# Antibody changes at a helical site on a glyoxalase-like protein

A lysine near the end of a target helix stands out at this site, held between two aspartates of the starting antibody. The target is a glyoxalase-like domain-containing protein from Actinomycetes, possibly just one domain of it, and the binder is an antibody Fv. All structures and outcomes here are model predictions, untested by experiment.

Target sequence: MCQTAASIVGMATRLVQINMKARDDSALGGFWAAALGWRVSSEGPGVTNLEPEGFVYPDPVAVCLDLIASPEPKTVKNRVHVDLATTSAAHQAEVVTRLKDLGATPADVGQGDVPWTVMADPEGNEFCVLDSLYQDTGPIATVVVDCADPRAMARFWGKAMDWTLHKVTDHNAVLRSAKGVGPYLQFLRTPRREDRVEPSPSRPPPIPR

Starting antibody: VH: QVQLQQSRAELARPGASVKMSCKASGYTFTSYGMQWVKQRPGQALEWIGYIYPGDDDTKNNQKFKDKATLTADKSSSTAYMQLSSLTSDDSAVYYCARIGYQEGYWGQGTTLTVSS VL: DIVLTQSPAILSVTPGDSVSLSCRASQSVEKFLHWYQQRSHESPRLLITYATTLASGIPSRFSGNGSGTDFTLNINSVETEDFGMYFCQQAFSSSKTFGGGTKLEIK

Here is the predicted structure of the unmutated complex.
């Protein structure tokens, strides 16, 4: 179930917000606000909304992040996560250190020797701190959405948002704004049937480039 | 009820080494970094360094790279700082701290006095 | 190293006054700036994280603002328990330096 939402304004479309489930939306929202350098724009019962500093709607390439409290069992994972951009090896190391201060933990998901760092947020949601190959994205390099049919999802949203199809395989599909700025949107096929897949699958690689 | 309990005051001679401790309780020791801070009497706080006990990653203020060695023992949830080649400039109160998004925990401080 | 300059060095006020303490960074630290209070003979106490986030258990008369290089700690209606030292710390770089402090004292 993809909980990504977008709005269309003429031929310019904004990816409006990304919804992530949380056991404690306020605490997890605080973590991600600090990690992204964003602000908590509002809080309500069971929801914490995050947006970039200085965010002004509509921004055709900006996203917002909502943490939504969920009573669901621990075994139900979020279908959306974000991977973080960095600008240099030194910046990558600093970001990892700051995330550790905030309660993120390094994770080994069988990724091997790769140039990015796999981490888990305080609720165990996995994400990557990427190397410096992703430019003009802001702090989020990639929004990753688990779905049953990445090709279909990318075709629909690429048309709706007028975004460019960057890559398509049987396992993933990737969009980028037509201007080539802002985060990538990646649809990643989930092997859902048995609640789990092959033991120790590698963290899917970041978008190559 | 996070608590950082530091070891007792130390008296040392110039040229010696001391190792002080910071025992953590009330949280997952390996999931958060631990900072060490120096404060001489009447002076500002001075950052010494940081250790992440989960993987023993350390960062040091360059000023202290040959002075302070940071380690952690996961089984006892205890961080350690060893100060070497002591001089009178090392006489200070030393704090351990864990700073999160809205929570900040400081040890009570360990006073080191270096005198001949 | 990123240098944090706090001003004023000493601020003398009467209980009930409202005050602002400044912390200026030598280069941008984005929002990665913390504020601490230290009363005489006590350990430091966290007040504000990430420039604007009030720490748990801290009275709402404390607030922080700023980003980049210029940061302010505000104390609305100073109480007698608020006198002491105030320090800023950057957490942007791995060196995590402190400012030199501002002493808040009774006039």
């Amino acid at each position: 179930m993809c909980q990504t939402a977008a709005s269309i304004v003429g031929m310019a479309t904004r990816l409006v917000q990304i919804n992530m489930k949380a056991r404690d939306d306020s605490a997890l929202g605080g973590f991600w606000a600090a990690a992204l350098g964003w602000r908590v724009s509002s809080e309500g019962p069971g929801v914490t909304n995050l947006e970039p500093e200085g965010f002004v709607y509509p921004d055709p390439v900006a996203v917002c992040l909502d943490l939504i409290a969920s009573p669901e069992p621990k075994t139900v994972k979020n279908r959306v996560h974000v991977d973080l951009a960095t600008t240099s090896a030194a910046h990558q190391a600093e970001v990892v250190t700051r995330l550790k201060d905030l309660g993120a933990t390094p994770a080994d998901v069988g990724q091997g020797d790769v140039p990015w760092t796999v981490m888990a947020d305080p609720e165990g949601n996995e994400f990557c701190v990427l190397d410096s190959l992703y430019q003009d994205t802001g702090p989020i390099a990639t929004v990753v959405v688990d779905c049953a049919d990445p090709r279909a999802m990318a075709r629909f949203w690429g048309k709706a948002m007028d975004w460019t199809l960057h890559k398509v395989t049987d396992h993933n599909a990737v969009l980028r704004s037509a201007k080539g700025v802002g985060p990538y949107l990646q649809f990643l096929r989930t092997p859902r049937r048995e609640d789990r897949v092959e033991p120790s699958p590698s963290r899917p690689p970041p978008i190559p480039r | 009820q996070v608590q950082l309990q530091q070891s007792r005051a130390e008296l040392a001679r110039p040229g010696a080494s001391v190792k002080m401790s910071c025992k953590a309780s009330g949280y997952t020791f390996t999931s958060y970094g631990m900072q060490w801070v120096k404060q001489r009497p009447g002076q500002a706080l001075e950052w010494i360094g940081y250790i992440y006990p989960g993987d023993d990653d350390t960062k040091n203020n360059q000023k202290f790279k040959d002075k302070a060695t940071l380690t952690a023992d996961k089984s006892s949830s205890t961080a350690y700082m060893q100060l070497s080649s002591l001089t009178s400039d090392d006489s200070a109160v030393y704090y351990c701290a864990r700073i999160g998004y809205q929570e900040g925990y400081w040890g009570q401080g360990t006073t080191l006095t270096v005198s001949s | 190293d990123i240098v944090l300059t706090q001003s004023p060095a000493i601020l003398s006020v009467t209980p009930g006054d409202s005050v602002s303490l400044s912390c200026r960074a030598s280069q941008s630290v984005e929002k990665f700036l913390h504020w601490y209070q230290q009363r005489s003979h006590e350990s430091p106490r966290l007040l504000i994280t990430y420039a604007t986030t009030l720490a748990s258990g801290i009275p709402s008369r404390f607030s922080g603002n700023g980003s980049g290089t210029d940061f302010t700690l505000n104390i609305n209606s100073v109480e007698t328990e608020d006198f002491g030292m105030y320090f800023c710390q950057q957490a942007f770089s791995s060196s995590k330096t402190f400012g030199g402090g501002t002493k808040l004292e009774i006039k």

Numbering runs sequentially along each chain, without an antibody scheme. The target's lysine, Lys100, forms salt bridges with heavy-chain Asp55 and Asp57, while its neighbor Asp101 pairs with light-chain Lys96. Heavy-chain Tyr101 rests on a second target helix, at Gly30 and Ala34.

Each mutant is built on and compared with the incumbent, the best design so far. Its changes carry forward only if it does better.

## Light-chain asparagine in place of Lys31 and glycine in place of Ala91

Predicted binding is reduced. Asn31 trades a salt bridge with target Glu53 for a hydrogen bond to the backbone of target Gly37. Position 91 only grazes target Arg98 either way. Glycine may loosen its loop, but this mutant cannot separate the two effects.

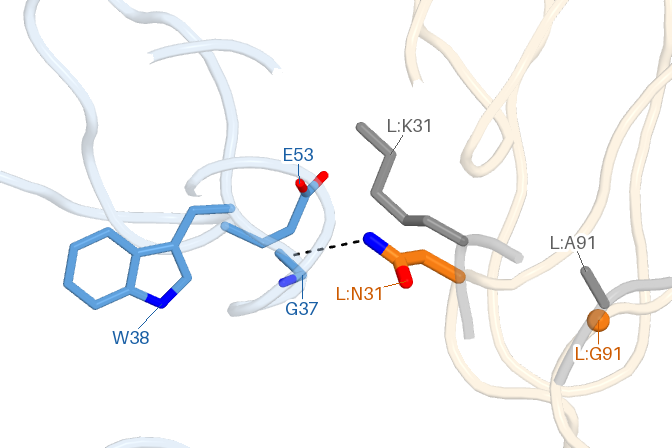
Light-chain positions 31 and 91 near target Gly37 and Glu53, with old side chains gray, new ones orange and target residues blue. Here and below, any dashes link polar atoms that lie close in one sampled model; the description keeps to bonds found in a majority of the models.

## Light-chain asparagine in place of Lys31 and valine in place of Phe92

Predicted binding is improved, and this mutant becomes the incumbent. Asn31 again bonds to target Gly37. Valine keeps the hydrogen bond to target Arg98, which uses the antibody backbone and needs no ring. Heavy-chain Gly33 gains a backbone-to-backbone bond with target Lys100. Since both mutants so far carry Asn31, their opposite outcomes point to the accompanying changes.

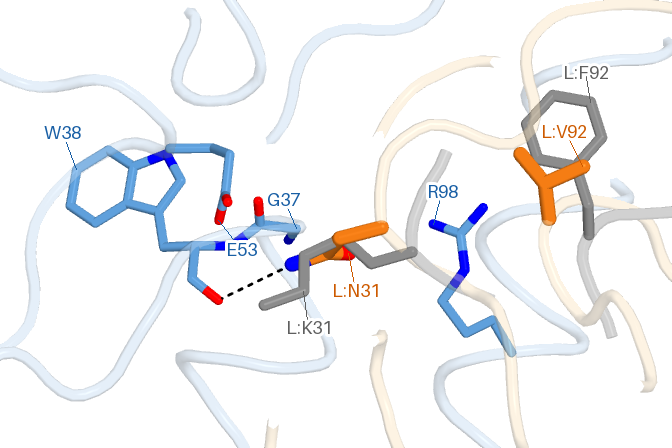
Light-chain Asn31 and Val92, with target Gly37, Glu53 and Arg98.

## Leucine in place of heavy-chain Tyr101 and valine in place of light-chain Phe32

The pair reduces predicted binding. Tyr101 covers target Gly30, Ala33, Ala34 and Val40; leucine retains only Gly30 of these and adds Leu102. Val32 still meets target Arg98 but loses Gly37, and light-chain Asn31 loses its hydrogen bond. Flat rings probably cover these small target residues better than branched side chains do.

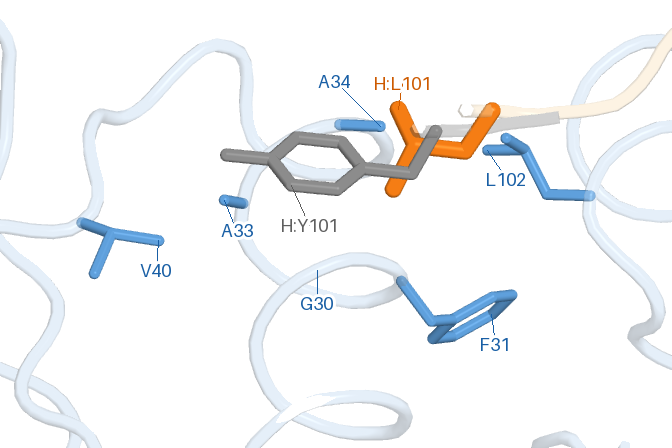
Heavy-chain leucine in place of Tyr101, near target Gly30, Ala34 and Leu102.

## Phenylalanine in place of heavy-chain Tyr52 and lysine in place of light-chain Asn31

Predicted binding is greatly reduced. Phe52 still packs against target Lys100 and Pro106 but has no hydroxyl to bond with the Ala104 backbone. Lys31 recovers target Glu53 and gives up Gly37. The restored salt bridge apparently cannot offset the lost hydrogen bonds, which include that of heavy-chain Gly33.

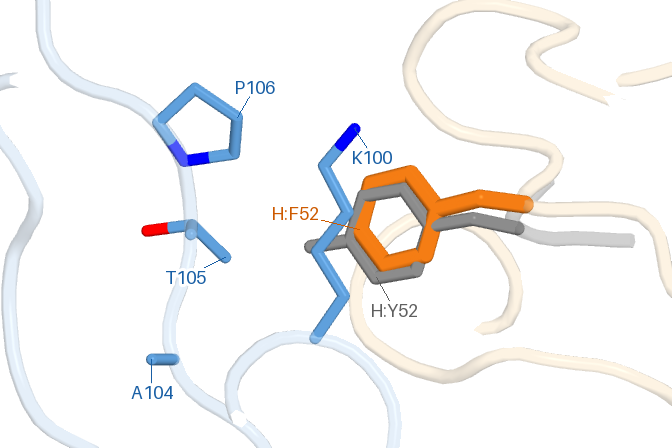
Heavy-chain phenylalanine in place of Tyr52, beside target Lys100, Ala104 and Pro106.

## Heavy-chain arginine in place of Gly33 and threonine in place of Tyr52

Here predicted binding is reduced, and the antibody docks differently. Both positions leave target Lys100: Arg33 forms a salt bridge with target Asp25 and bonds to Glu43, Gly44 and Thr48, while Thr52 meets Gly44 and Pro45. Arginine may be too bulky where glycine brought the two backbones together.

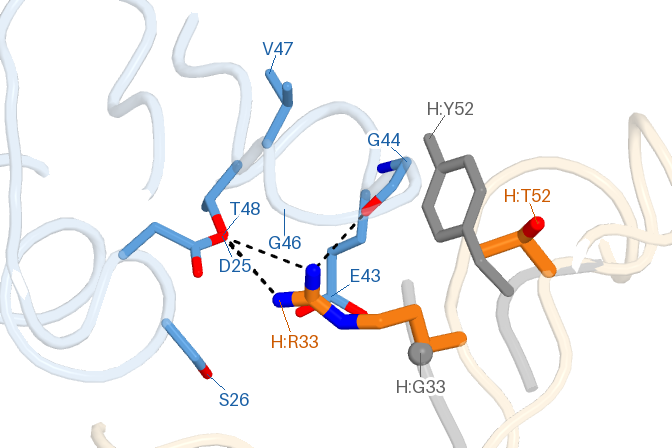
Heavy-chain Arg33 and Thr52 with target Asp25, Glu43 and Gly44, the old binder overlaid on the new pose.

## Leucine in place of heavy-chain Tyr101 and phenylalanine in place of light-chain Tyr50

Predicted binding is sharply reduced, with no reliable docking arrangement. Both tyrosines pack on target Ala34 in the incumbent, so altering them together may undermine the hold on that helix.

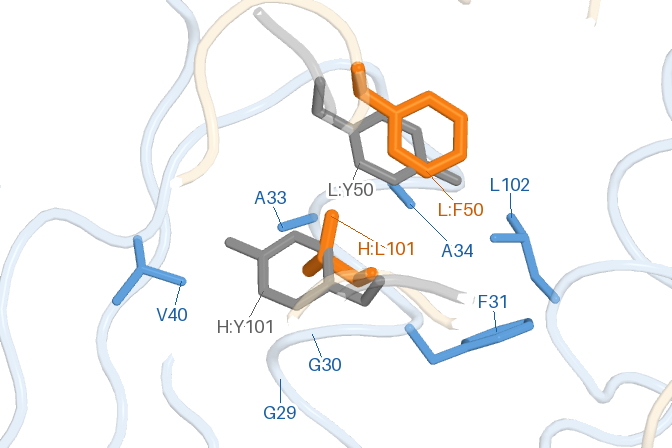
Heavy-chain Leu101 and light-chain Phe50, with target Gly30, Ala34 and Leu102.

## Phenylalanine in place of heavy-chain Tyr101 and glycine in place of light-chain Ser93

This mutant shows reduced predicted binding. Phe101 preserves the tyrosine's packing, and position 93 stays at the fringe near target Glu94. The backbone bond from heavy-chain Gly33 disappears, but the contacts at the changed positions do not explain the decline.

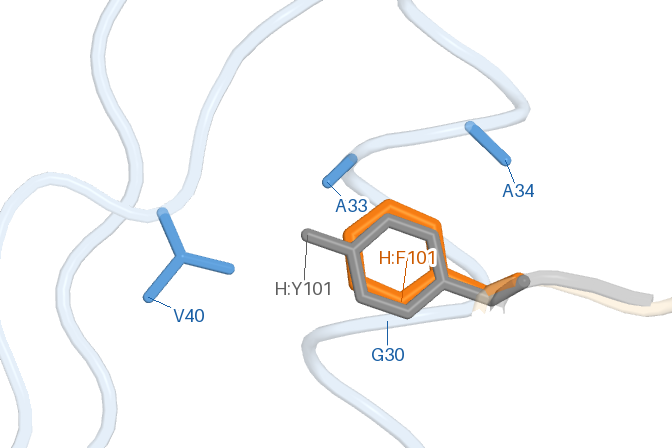
Heavy-chain phenylalanine in place of Tyr101, against target Gly30, Ala33, Ala34 and Val40.

## Light-chain isoleucine in place of Asn31 and glutamine in place of Phe32

A large reduction in predicted binding follows. Isoleucine touches target Gly37 but cannot hydrogen-bond through its side chain. Gln32 keeps target Arg98 and loses Gly37. The backbone bonds of light-chain Val92 and heavy-chain Gly33 also vanish, suggesting a looser fit across both chains.

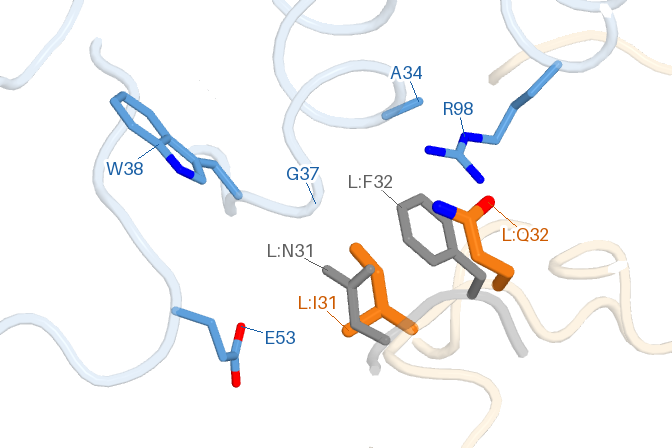
Light-chain Ile31 and Gln32, with target Gly37 and Arg98.

## Histidine in place of heavy-chain Tyr101 and leucine in place of light-chain Asn31

Predicted binding is much reduced, and the antibody cannot be placed with confidence. Histidine offers a smaller, more polar ring to the nonpolar patch around target Ala34, and leucine lacks the amide that bonds to target Gly37. Either could contribute.

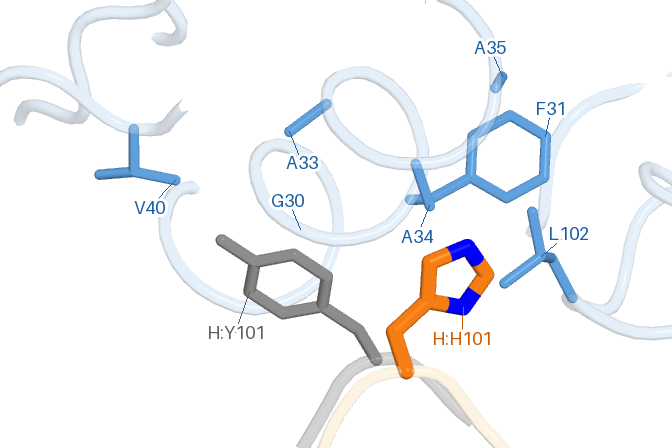
Heavy-chain histidine in place of Tyr101 near target Gly30 and Ala34, overlaid on the earlier design's pose.

## Heavy-chain methionine in place of Tyr32 and glutamine in place of Tyr52

These changes greatly reduce predicted binding. Met32 keeps target Leu102 but loses Gly103. Gln52 keeps target Lys100 but loses Pro106 and the bond to Ala104. Flexible side chains seem to cover the loop beyond the helix less well than the rings, despite new hydrogen bonds elsewhere.

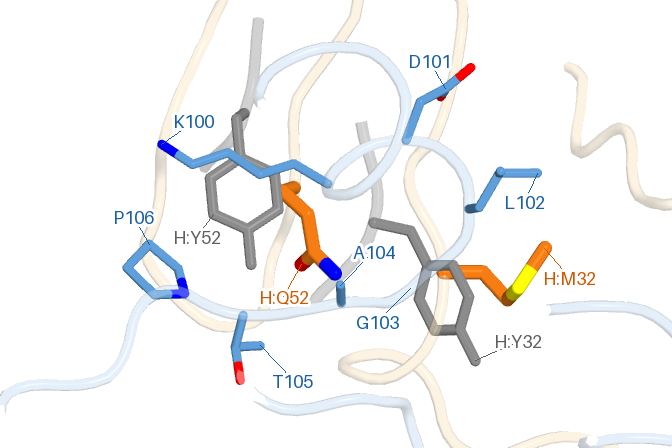
Heavy-chain Met32 and Gln52, along target Lys100 through Pro106.

## Heavy-chain leucine in place of Ser31 and glutamine in place of Gly33

Predicted binding is severely reduced, leaving no trustworthy pose. In the incumbent, Ser31 skims target Lys100 and the following loop, and Gly33 bonds to the Lys100 backbone. Larger side chains plausibly obstruct this close approach.

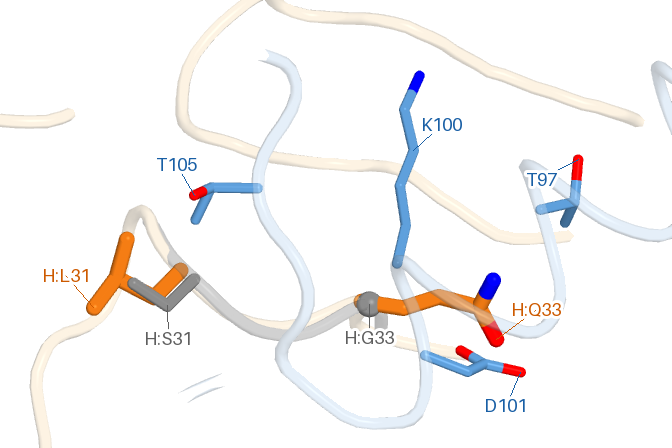
Heavy-chain Leu31 and Gln33 near target Lys100 and Asp101, overlaid on the earlier design's pose.

## Heavy-chain arginine in place of Gln35 and leucine in place of Tyr50

The result is greatly reduced predicted binding and an uncertain pose. Gln35 has no lasting target contact, while Tyr50 packs on target Thr97 and Asp101. Although arginine could complement that aspartate, it may crowd a position usually tucked between the antibody domains.

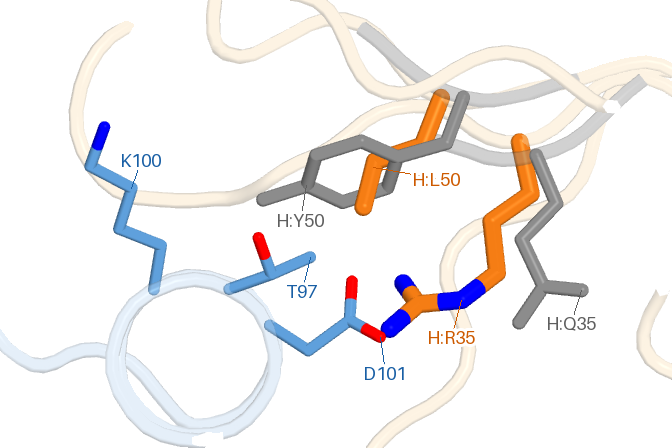
Heavy-chain Arg35 and Leu50 near target Thr97 and Asp101, overlaid on the earlier design's pose.

## Glutamate in place of heavy-chain Asp55 and alanine in place of light-chain Asn31

Predicted binding is reduced. The longer Glu55 keeps the salt bridge to target Lys100 and adds packing on Pro106. Ala31 loses both the packing and the hydrogen bond at target Gly37, making it the likelier cause.

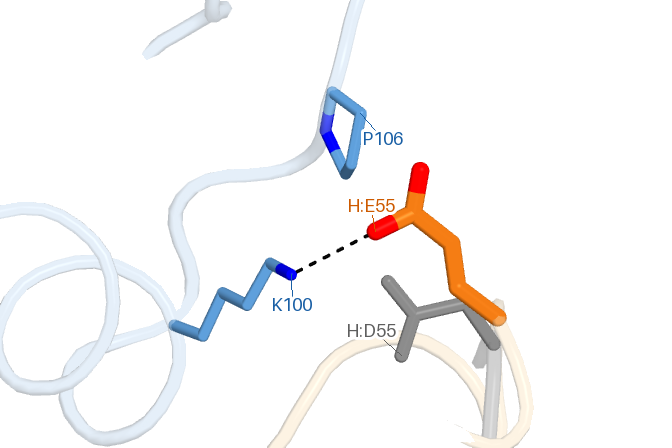
Heavy-chain glutamate in place of Asp55, beside target Lys100 and Pro106.

## Serine in place of heavy-chain Tyr50 and lysine in place of light-chain Ser93

Predicted binding is improved, giving a new incumbent. Lys93 turns a glancing contact with target Glu94 into packing and a salt bridge. Ser50 lets go of target Thr97 and Asp101, and heavy-chain Tyr52 takes over both, hydrogen-bonding to Asp101 while leaving Ala104 and Pro106. Heavy-chain Gly33 loses its backbone bond. The new charge pair, the room made for Tyr52, or both may account for the gain.

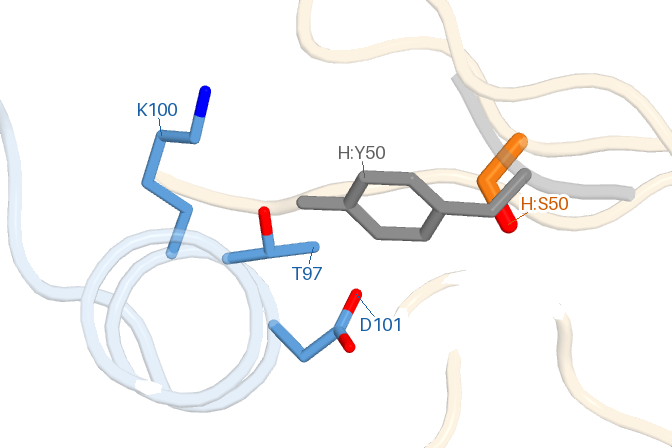
Heavy-chain serine in place of Tyr50, with target Thr97, Lys100 and Asp101.

## Phenylalanine in place of both heavy-chain Gly100 and light-chain Tyr50

Predicted binding is strongly reduced. Light-chain Phe50 keeps target Ala34 and Leu102. Heavy-chain Phe100 packs on target Phe31 and Leu102, where glycine hardly touched, but neighboring heavy-chain Tyr101 loses target Ala34. The added ring may displace its own loop, though the missing hydroxyl could also matter.

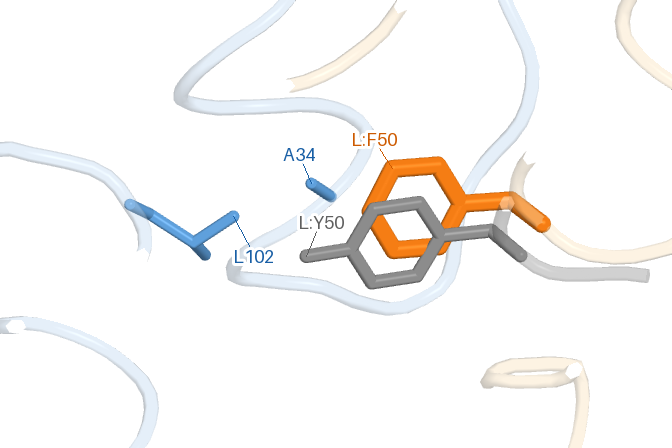
Light-chain phenylalanine in place of Tyr50, beside target Ala34 and Leu102.

## Heavy-chain leucine in place of Thr30 and phenylalanine in place of Ile99

Predicted binding is essentially unchanged, so the incumbent stays. Before and after, position 30 only brushes target Thr105, and position 99 target Asp101. Heavy-chain Gln35 gains a hydrogen bond to Asp101 without evident benefit.

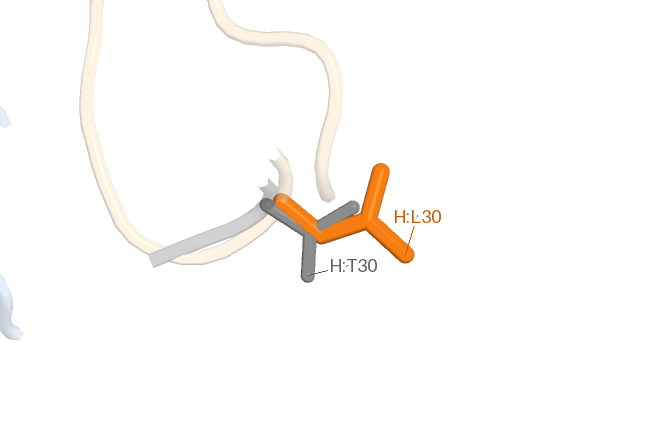
Heavy-chain leucine in place of Thr30, with no target residue near enough to draw.

## Glutamine in place of heavy-chain Gly33 and leucine in place of light-chain Phe32

Predicted binding is greatly reduced, and no dependable pose emerges. Glutamine adds bulk close to target Lys100 and Asp101, while leucine removes the ring lying against target Arg98. Either change might unseat the helix.

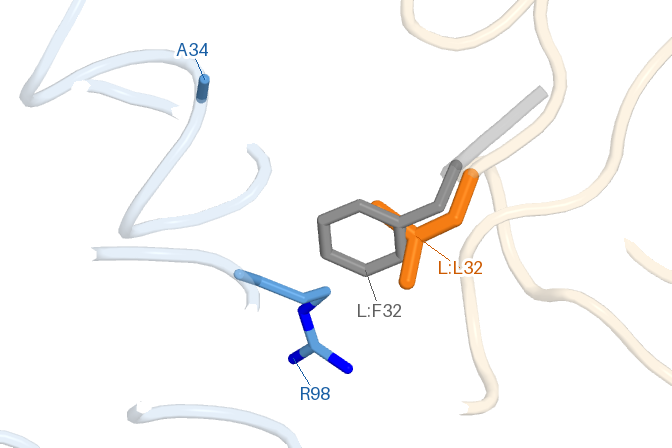
Light-chain leucine in place of Phe32 near target Ala34 and Arg98, overlaid on the earlier design's pose.

## The final design

The best design carries heavy-chain Ser50 with light-chain Asn31, Val92 and Lys93. Its predicted binding is greatly improved over the start, and its interface is modelled confidently.

Final antibody: VH: QVQLQQSRAELARPGASVKMSCKASGYTFTSYGMQWVKQRPGQALEWIGSIYPGDDDTKNNQKFKDKATLTADKSSSTAYMQLSSLTSDDSAVYYCARIGYQEGYWGQGTTLTVSS VL: DIVLTQSPAILSVTPGDSVSLSCRASQSVENFLHWYQQRSHESPRLLITYATTLASGIPSRFSGNGSGTDFTLNINSVETEDFGMYFCQQAVKSSKTFGGGTKLEIK

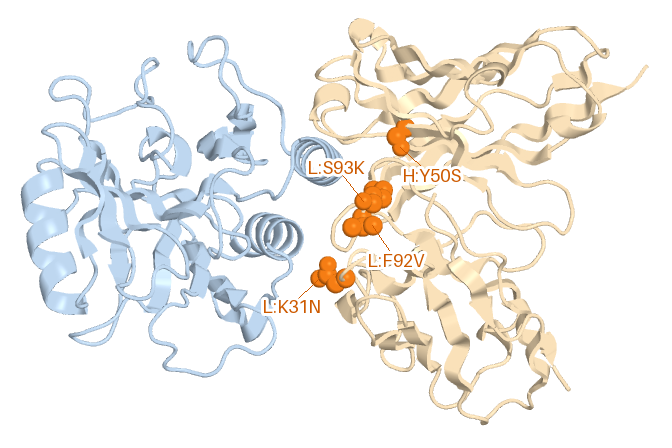
The final complex, with the target pale blue, the binder pale orange and changed side chains as orange spheres.

## What this target wants from a binder

The predictions favor complementary charges along the main target helix: heavy-chain Asp55 and Asp57 for Lys100, light-chain Lys96 for Asp101, and light-chain Lys93 for Glu94. Hydrogen bonds supplement them, from heavy-chain Tyr52 to target Asp101, light-chain Ser94 to target Thr97, and the light-chain Val92 backbone to target Arg98.

They also favor aromatic cover: heavy-chain Tyr101 on target Gly30, Ala33 and Ala34, heavy-chain Tyr32 on target Leu102 and Gly103, light-chain Tyr50 on target Ala34 and Leu102, and light-chain Phe32 on target Arg98. Smaller residues serve at heavy-chain 50 and light-chain 92. Asparagine is retained at light-chain 31, although its bond to target Gly37 is absent from the final interface.

Because every mutant pairs two changes, these preferences are inferences. On that basis, the predictions argue against enlarging heavy-chain Gly33 or Gly100, putting arginine at heavy-chain 35, or replacing the interface rings that remain, even by exchanging tyrosine for phenylalanine.